The target is cytochrome c from Geothrix: MLRIGNAAVLPCLGSIQRALSRLLLPGWVLLAALSAPAQVAEARARTIPELKAFFQQNCTRCHGLDGSAKGPDGRRLGGLDFTKAAHEFRTLSGPASEREIRTMIRTIRKGILFGYSMPAWKDQLSQEDATLMVREILLKAETGRTIEP

The starting minibinder: SFAELLAALSPEALNEFILADMRVSAYAESDDPGDREYLRQVQRRYRRRIRARSTPRERRAMRRFLRDYRRRNARHPEGRAEAARQVRAYLALL

Predicted starting complex, target first:
Amino acid sequence: MLRIGNAAVLPCLGSIQRALSRLLLPGWVLLAALSAPAQVAEARARTIPELKAFFQQNCTRCHGLDGSAKGPDGRRLGGLDFTKAAHEFRTLSGPASEREIRTMIRTIRKGILFGYSMPAWKDQLSQEDATLMVREILLKAETGRTIEP
Amino acid sequence: SFAELLAALSPEALNEFILADMRVSAYAESDDPGDREYLRQVQRRYRRRIRARSTPRERRAMRRFLRDYRRRNARHPEGRAEAARQVRAYLALL
Repeated sequence: MLRIGNAAVLPCLGSIQRALSRLLLPGWVLLAALSAPAQVAEARARTIPELKAFFQQNCTRCHGLDGSAKGPDGRRLGGLDFTKAAHEFRTLSGPASEREIRTMIRTIRKGILFGYSMPAWKDQLSQEDATLMVREILLKAETGRTIEP
Repeated sequence: SFAELLAALSPEALNEFILADMRVSAYAESDDPGDREYLRQVQRRYRRRIRARSTPRERRAMRRFLRDYRRRNARHPEGRAEAARQVRAYLALL
């Protein structure tokens, strides 16, 4: 059940925000019993290549291979056009640019109302992951440049 | 439905609505005075942009979508008040 009015999106889906996992436990539980670092849930942020792979697997259906929100046939998809967003971002500075980055991070992690195609990704992308995704990948998008590792 | 909304919107209008949505969604639930002031600024800015880049028919399609969203979320007591606040913040864009 998607509380934020989401999920009904076809080509943009990746909306499985739940914690699929589980818990397969075994090793994890065993390590915890051995005073394993209980804080491993805060593992290091992913690398840029890993985040680009995440984008390829989860985001291109709505944002296109290059982030332009265009499919292979040039048809407009339902996601935000990051090449246009990146262009507009370059006109910002200081507090305005930081507010834009914060807004994009929040959008990735918690989703948005109108974009049924943009589900919340907080269960798969940490705050740090989303920050790197925005700063190093999405706001550097250029038409025709495939986002790939 | 969202599919009906997508079919009703030009690419330019869709882009403006997405940009507005990102900001309204981010700030509509905040009690921080700075965030509330920012939300008012966003609503004024994007109302102008949306009206310049959309038709009355497109804005009517958006109002239908917002009404349906509110109705769907009214079935969940925990989300009812949140949905009402979100919809109210969105209507200021139209």

Every structure and binding outcome here is computed, not measured.

## Mutant 1

Binder L14 grazes target R76, L77 and G78, while M22 nestles against target L80, T103, M104, T107 and I112. Does L14G+M22T improve binding?

Prediction: No, a regression. G14 makes no lasting contact, T22 has only a backbone hydrogen bond to target T107, and the binder shifts. Lost hydrophobic bulk is the likely cost. The start remains the working design.

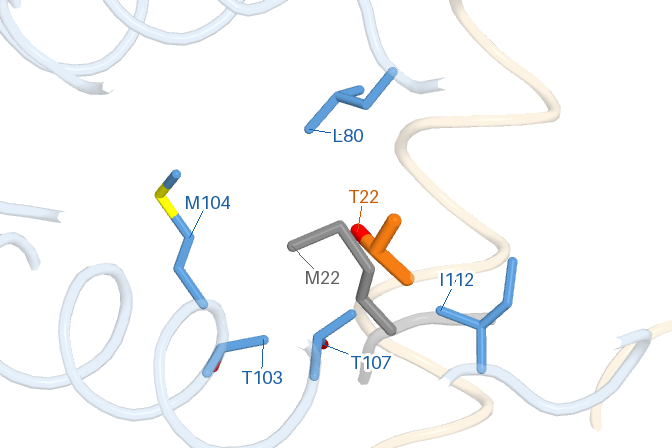
M22T with target L80, T103, M104, T107 and I112 (old side chain gray, new orange, target blue). Only one of the repeated predictions is pictured each time, with dashes for its possible hydrogen bonds; the discussion ignores those that don't recur across predictions.

## Mutant 2

Binder I18 rests on target L80, and R49 brushes target E88. Weaker or stronger with I18M+R49K?

Prediction: Neither, so neither mutation stays. M18 switches to target F114, and K49 forms a salt bridge with E88, apparently an even trade.

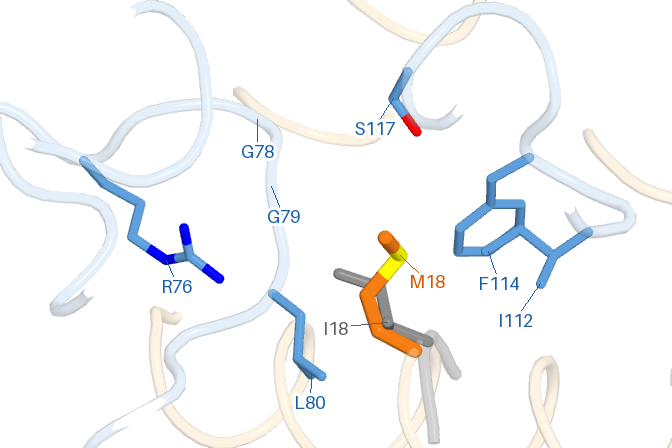
I18M with target L80 and F114.

## Mutant 3

Binder D21 hydrogen-bonds to the target backbone at L113 and F114, and S25 bonds to target R106 and L113. Would D21I+S25E bind better or worse?

Prediction: About the same, leaving the working design unchanged. In a shifted pose, I21 meets L113, while E25 touches target I112 and keeps the L113 bond. New contacts elsewhere may offset the lost bonds.

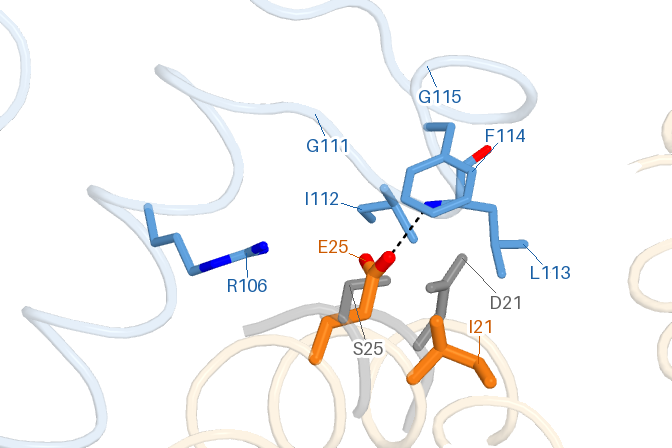
D21I+S25E with target I112, L113 and F114.

## Mutant 4

Binder L14 skims the target's R76–G78 stretch, and L19 leans on target L80. Is L14A+L19V an improvement?

Prediction: No, a large regression. The binder cannot be placed reliably, so contacts offer no explanation.

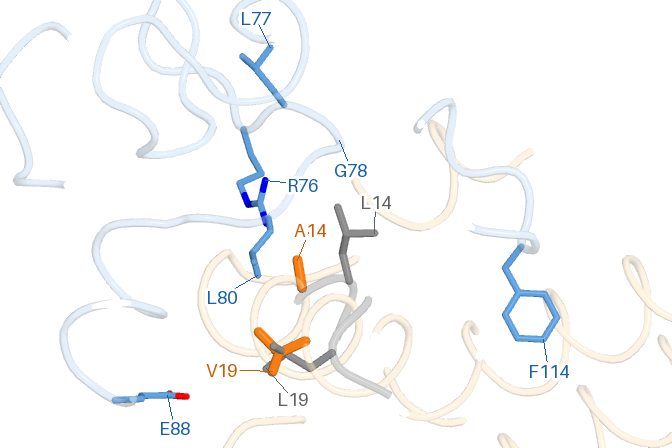
L14A+L19V with target R76, G78 and L80.

## Mutant 5

Binder S25 bonds to target R106 and L113, Y38 lies against target R99, and loop residue E78 has no stable partner. Does S25N+Y38A+E78D weaken or strengthen binding?

Prediction: It weakens it. The binder docks differently, N25 keeps only the R106 bond, and A38 loses contact. Removing the tyrosine ring may contribute.

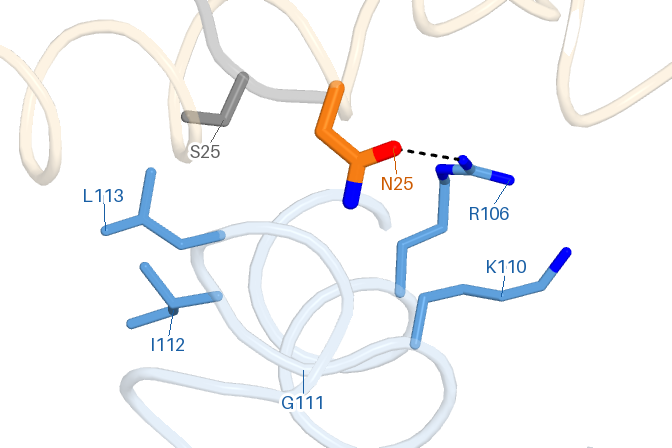
S25N with target R106 and L113.

## Mutant 6

Binder L5 makes no lasting contact, R23 pairs with target E100, and Y90 covers target L113 and F114. Would L5D+R23K+Y90R bind better or worse?

Prediction: Worse. R90 retains both partners, but K23 loses the salt bridge, and binder I18 and L19 slip off target L80. Lysine may lack arginine's reach.

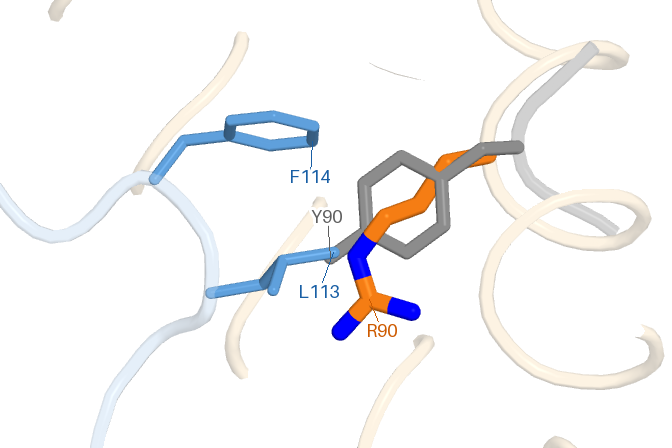
Y90R with target L113 and F114, the old binder overlaid on the new pose.

## Mutant 7

On binder helix 2, N15 lightly touches target R76, L80, D81 and K84; on helix 5, E82 has no stable partner. Does N15D+E82K improve binding?

Prediction: Yes, greatly, and this becomes the working design. D15 forms salt bridges with R76 and K84, meets L80 and bonds to the D81 backbone. Two positive partners probably outweigh D81's nearby negative charge. K82 makes no lasting contact, though its contribution cannot be excluded.

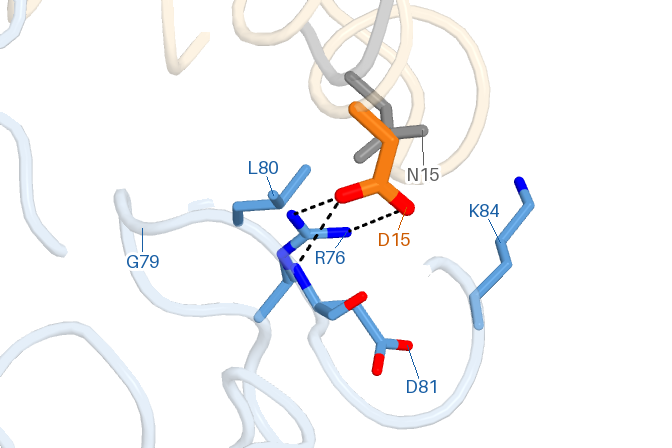
N15D with target R76, D81 and K84.

## Mutant 8

Binder M22 now sits against target T103, M104 and T107, and R49 pairs with target E88. Weaker or stronger with M22Q+R49Q?

Prediction: Much weaker. Q22 keeps only T107, and Q49 loses the salt bridge. Polar, neutral glutamine seems a poor substitute for a hydrophobic chain, a charge, or both.

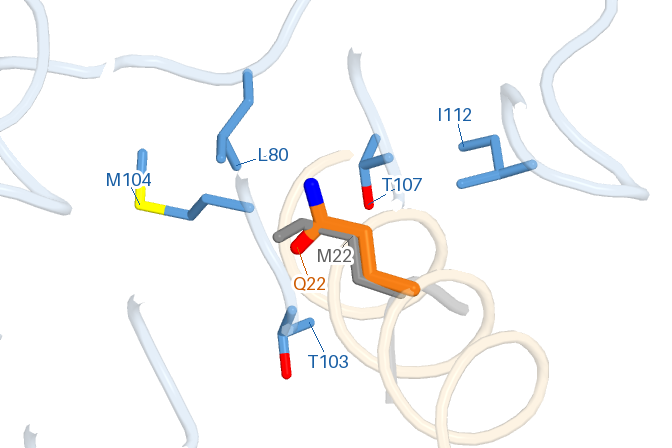
M22Q with target T103, M104 and T107.

## Mutant 9

Binder L14 touches target R76, and D21 touches target I112 and F114. Would L14F+D21K bind better or worse than the working design?

Prediction: Worse. F14 adds target G78, but K21 disengages and binder D15 loses its backbone bond to target D81. Either larger side chain could be nudging the binder out of place.

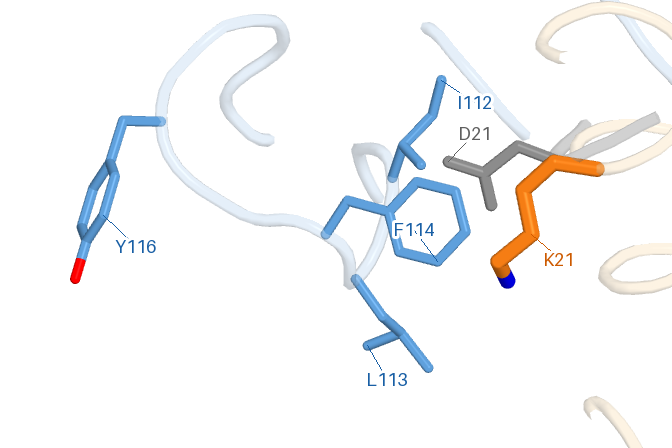
D21K with target I112, L113 and F114.

## Mutant 10

Binder L9 is an unengaged loop residue, L14 contacts target R76, and L66 contacts target F114. Is L9N+L14F+L66M an improvement?

Prediction: No, a large regression. The pose moves, F14 trades R76 for target G78, and M66 lets go. Phenylalanine may fit poorly at 14, though it is never tested alone.

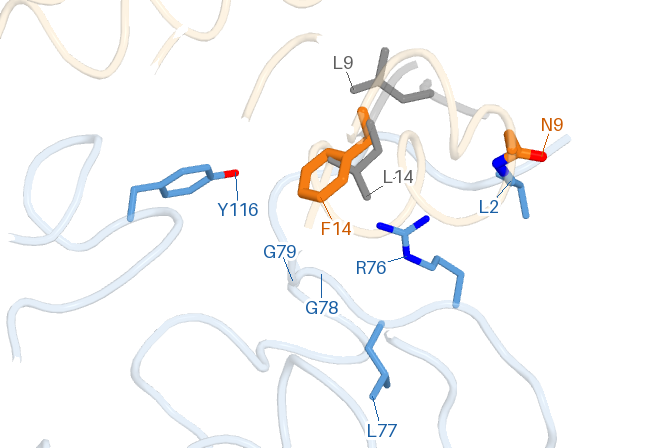
L9N+L14F with target R76 and G78.

## Mutant 11

On binder helix 1, F2 rests against target Y116; on helix 5, Y90 meets target F114. Weaker or stronger with F2Q+Y90L?

Prediction: Stronger, and both mutations carry forward. Q2 touches F114 and Y116 and hydrogen-bonds to the Y116 backbone, which phenylalanine's ring cannot do. L90 only grazes target L113. The new bond may help, as may a salt bridge appearing between binder E16 and target K84.

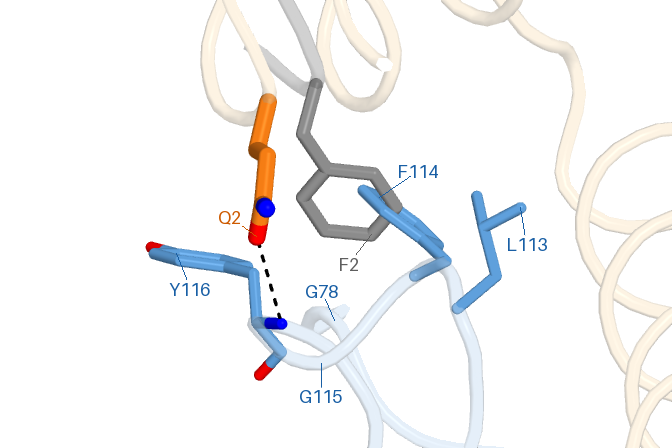
F2Q with target F114 and Y116.

## Mutant 12

Binder D15 bridges target R76 and K84, while V87 brushes target L113. Would D15R+V87F bind better or worse?

Prediction: Far worse. The binder shifts, R15 merely skims target I4 and G5, and F87 has no stable partner. A positive charge is probably repelled where aspartate made salt bridges.

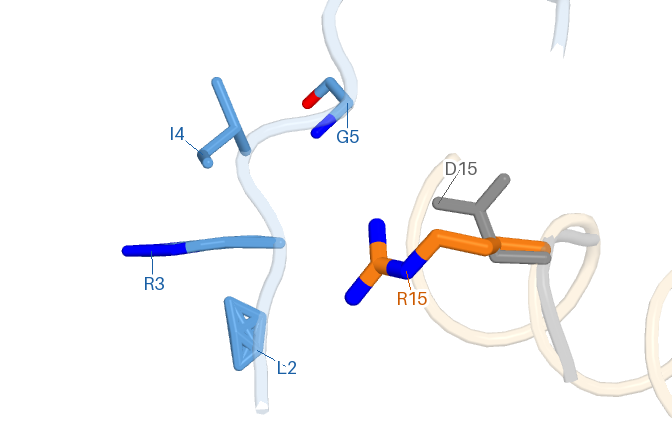
D15R with target I4 and G5, the old binder overlaid on the new pose.

## Mutant 13

Binder D15 pairs with target R76 and K84, and both it and L19 touch target L80. Does D15Y+L19R improve binding?

Prediction: No, it is about level, so the working design stands. Y15 lies along target L80, D81 and K84 and hydrogen-bonds to target A85 and E88. R19 keeps L80 and pairs with target E88 and E100. These gains plausibly replace aspartate's salt bridges.

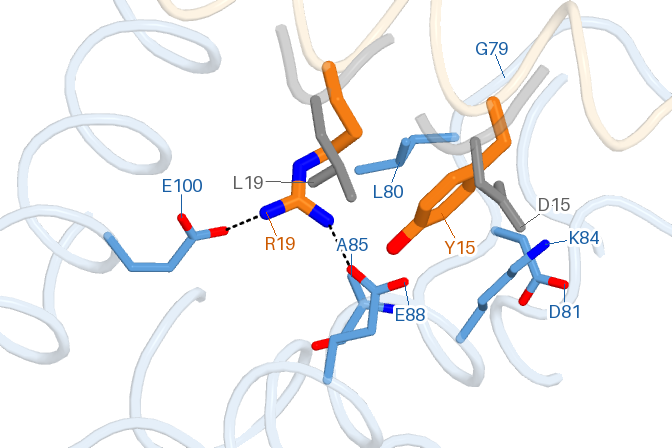
D15Y+L19R with target L80, K84, E88 and E100.

## Mutant 14

Binder D21 bonds to the target backbone at L113 and F114, Y69 touches L113, and binder loop residue G79 is unengaged. Weaker or stronger with D21Q+Y69F+G79R?

Prediction: Stronger, and all three join the working design. Q21 hydrogen-bonds to target S117 instead, F69 spreads across target L113, F114 and Y116, and R79 reaches F114. Better coverage of this hydrophobic loop may explain the gain, even as binder Q2 loosens.

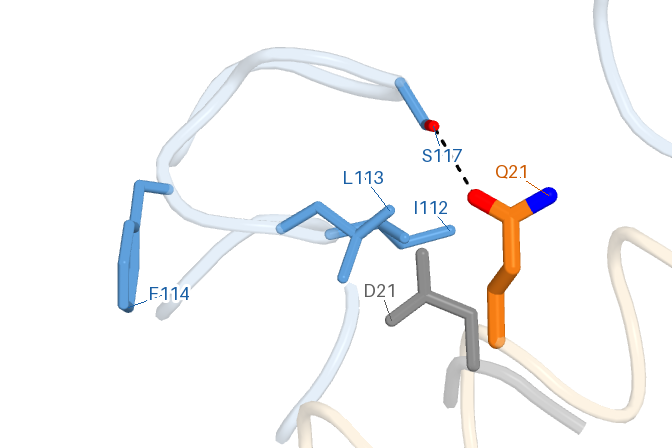
D21Q with target I112, L113 and S117.

## Mutant 15

Binder Q2 now only grazes target C12, L13, Y116 and S117, while L6 lies along target R76, L77 and G78. Would Q2I+L6Y bind better or worse?

Prediction: Worse. I2 settles on L13, and Y6 bonds to the G78 backbone but gives up R76 and L77. Leucine may fit that loop better.

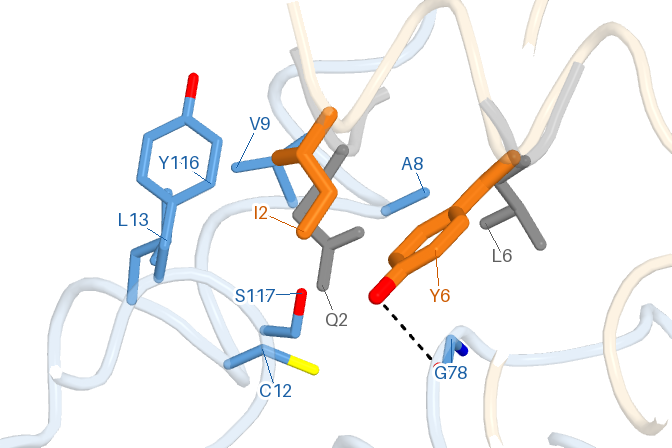
Q2I+L6Y with target L13, G78 and Y116.

## Mutant 16

Binder S1 brushes target Y116, P11 bonds through its backbone to target R76, and Y38 leans on target R99. Is S1A+P11Q+Y38H an improvement?

Prediction: No, a large regression. A1 disengages, while Q11 and H38 keep their partners. R76 gains bonds to binder L9 and S10 but loses binder L14 and the D15 salt bridge, a rearrangement that may be costly.

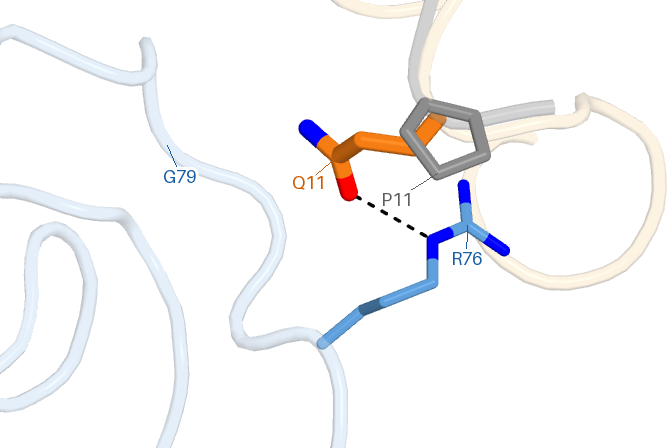
P11Q with target R76 and G79.

## What the predictions favor

The best design is mutant 14, carrying F2Q+N15D+D21Q+Y69F+G79R+E82K+Y90L and predicted to bind far better than the start: SQAELLAALSPEALDEFILAQMRVSAYAESDDPGDREYLRQVQRRYRRRIRARSTPRERRAMRRFLRDFRRRNARHPERRAKAARQVRALLALL

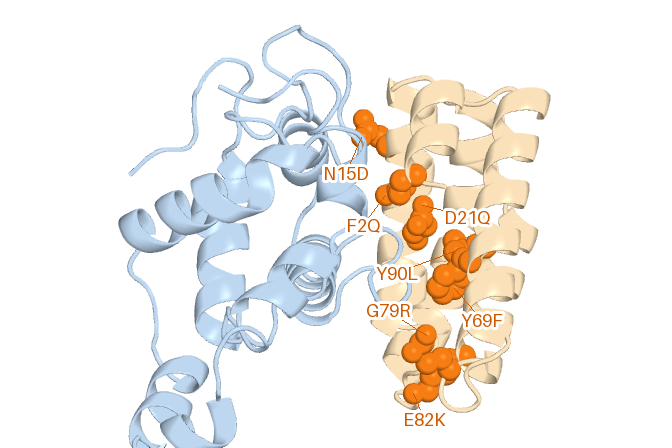
The final complex, target pale blue and binder pale orange, with mutated side chains as orange spheres.

Binder helix 2 carries much of the modelled interface. Since mutations always come in groups, single-position preferences are inferences. The predictions favor aspartate at 15, between target R76 and K84, although Y15 with R19 does about as well. They favor hydrophobic chains at 18 and 19 against target L80, methionine at 22 by target T107, and positive charges at 23 and 49 facing target E100 and E88.

Around the target's I112–S117 loop, the preferred combination includes glutamines at 2 and 21, phenylalanine at 69 and arginine at 79. Binder L6, P11 and L14 suit the target's R76 loop, and binder Y38 suits target R99.

The predictions argue against positive charges at 15 or 21, small or polar residues at 22, and either shrinking or enlarging the leucine at 14.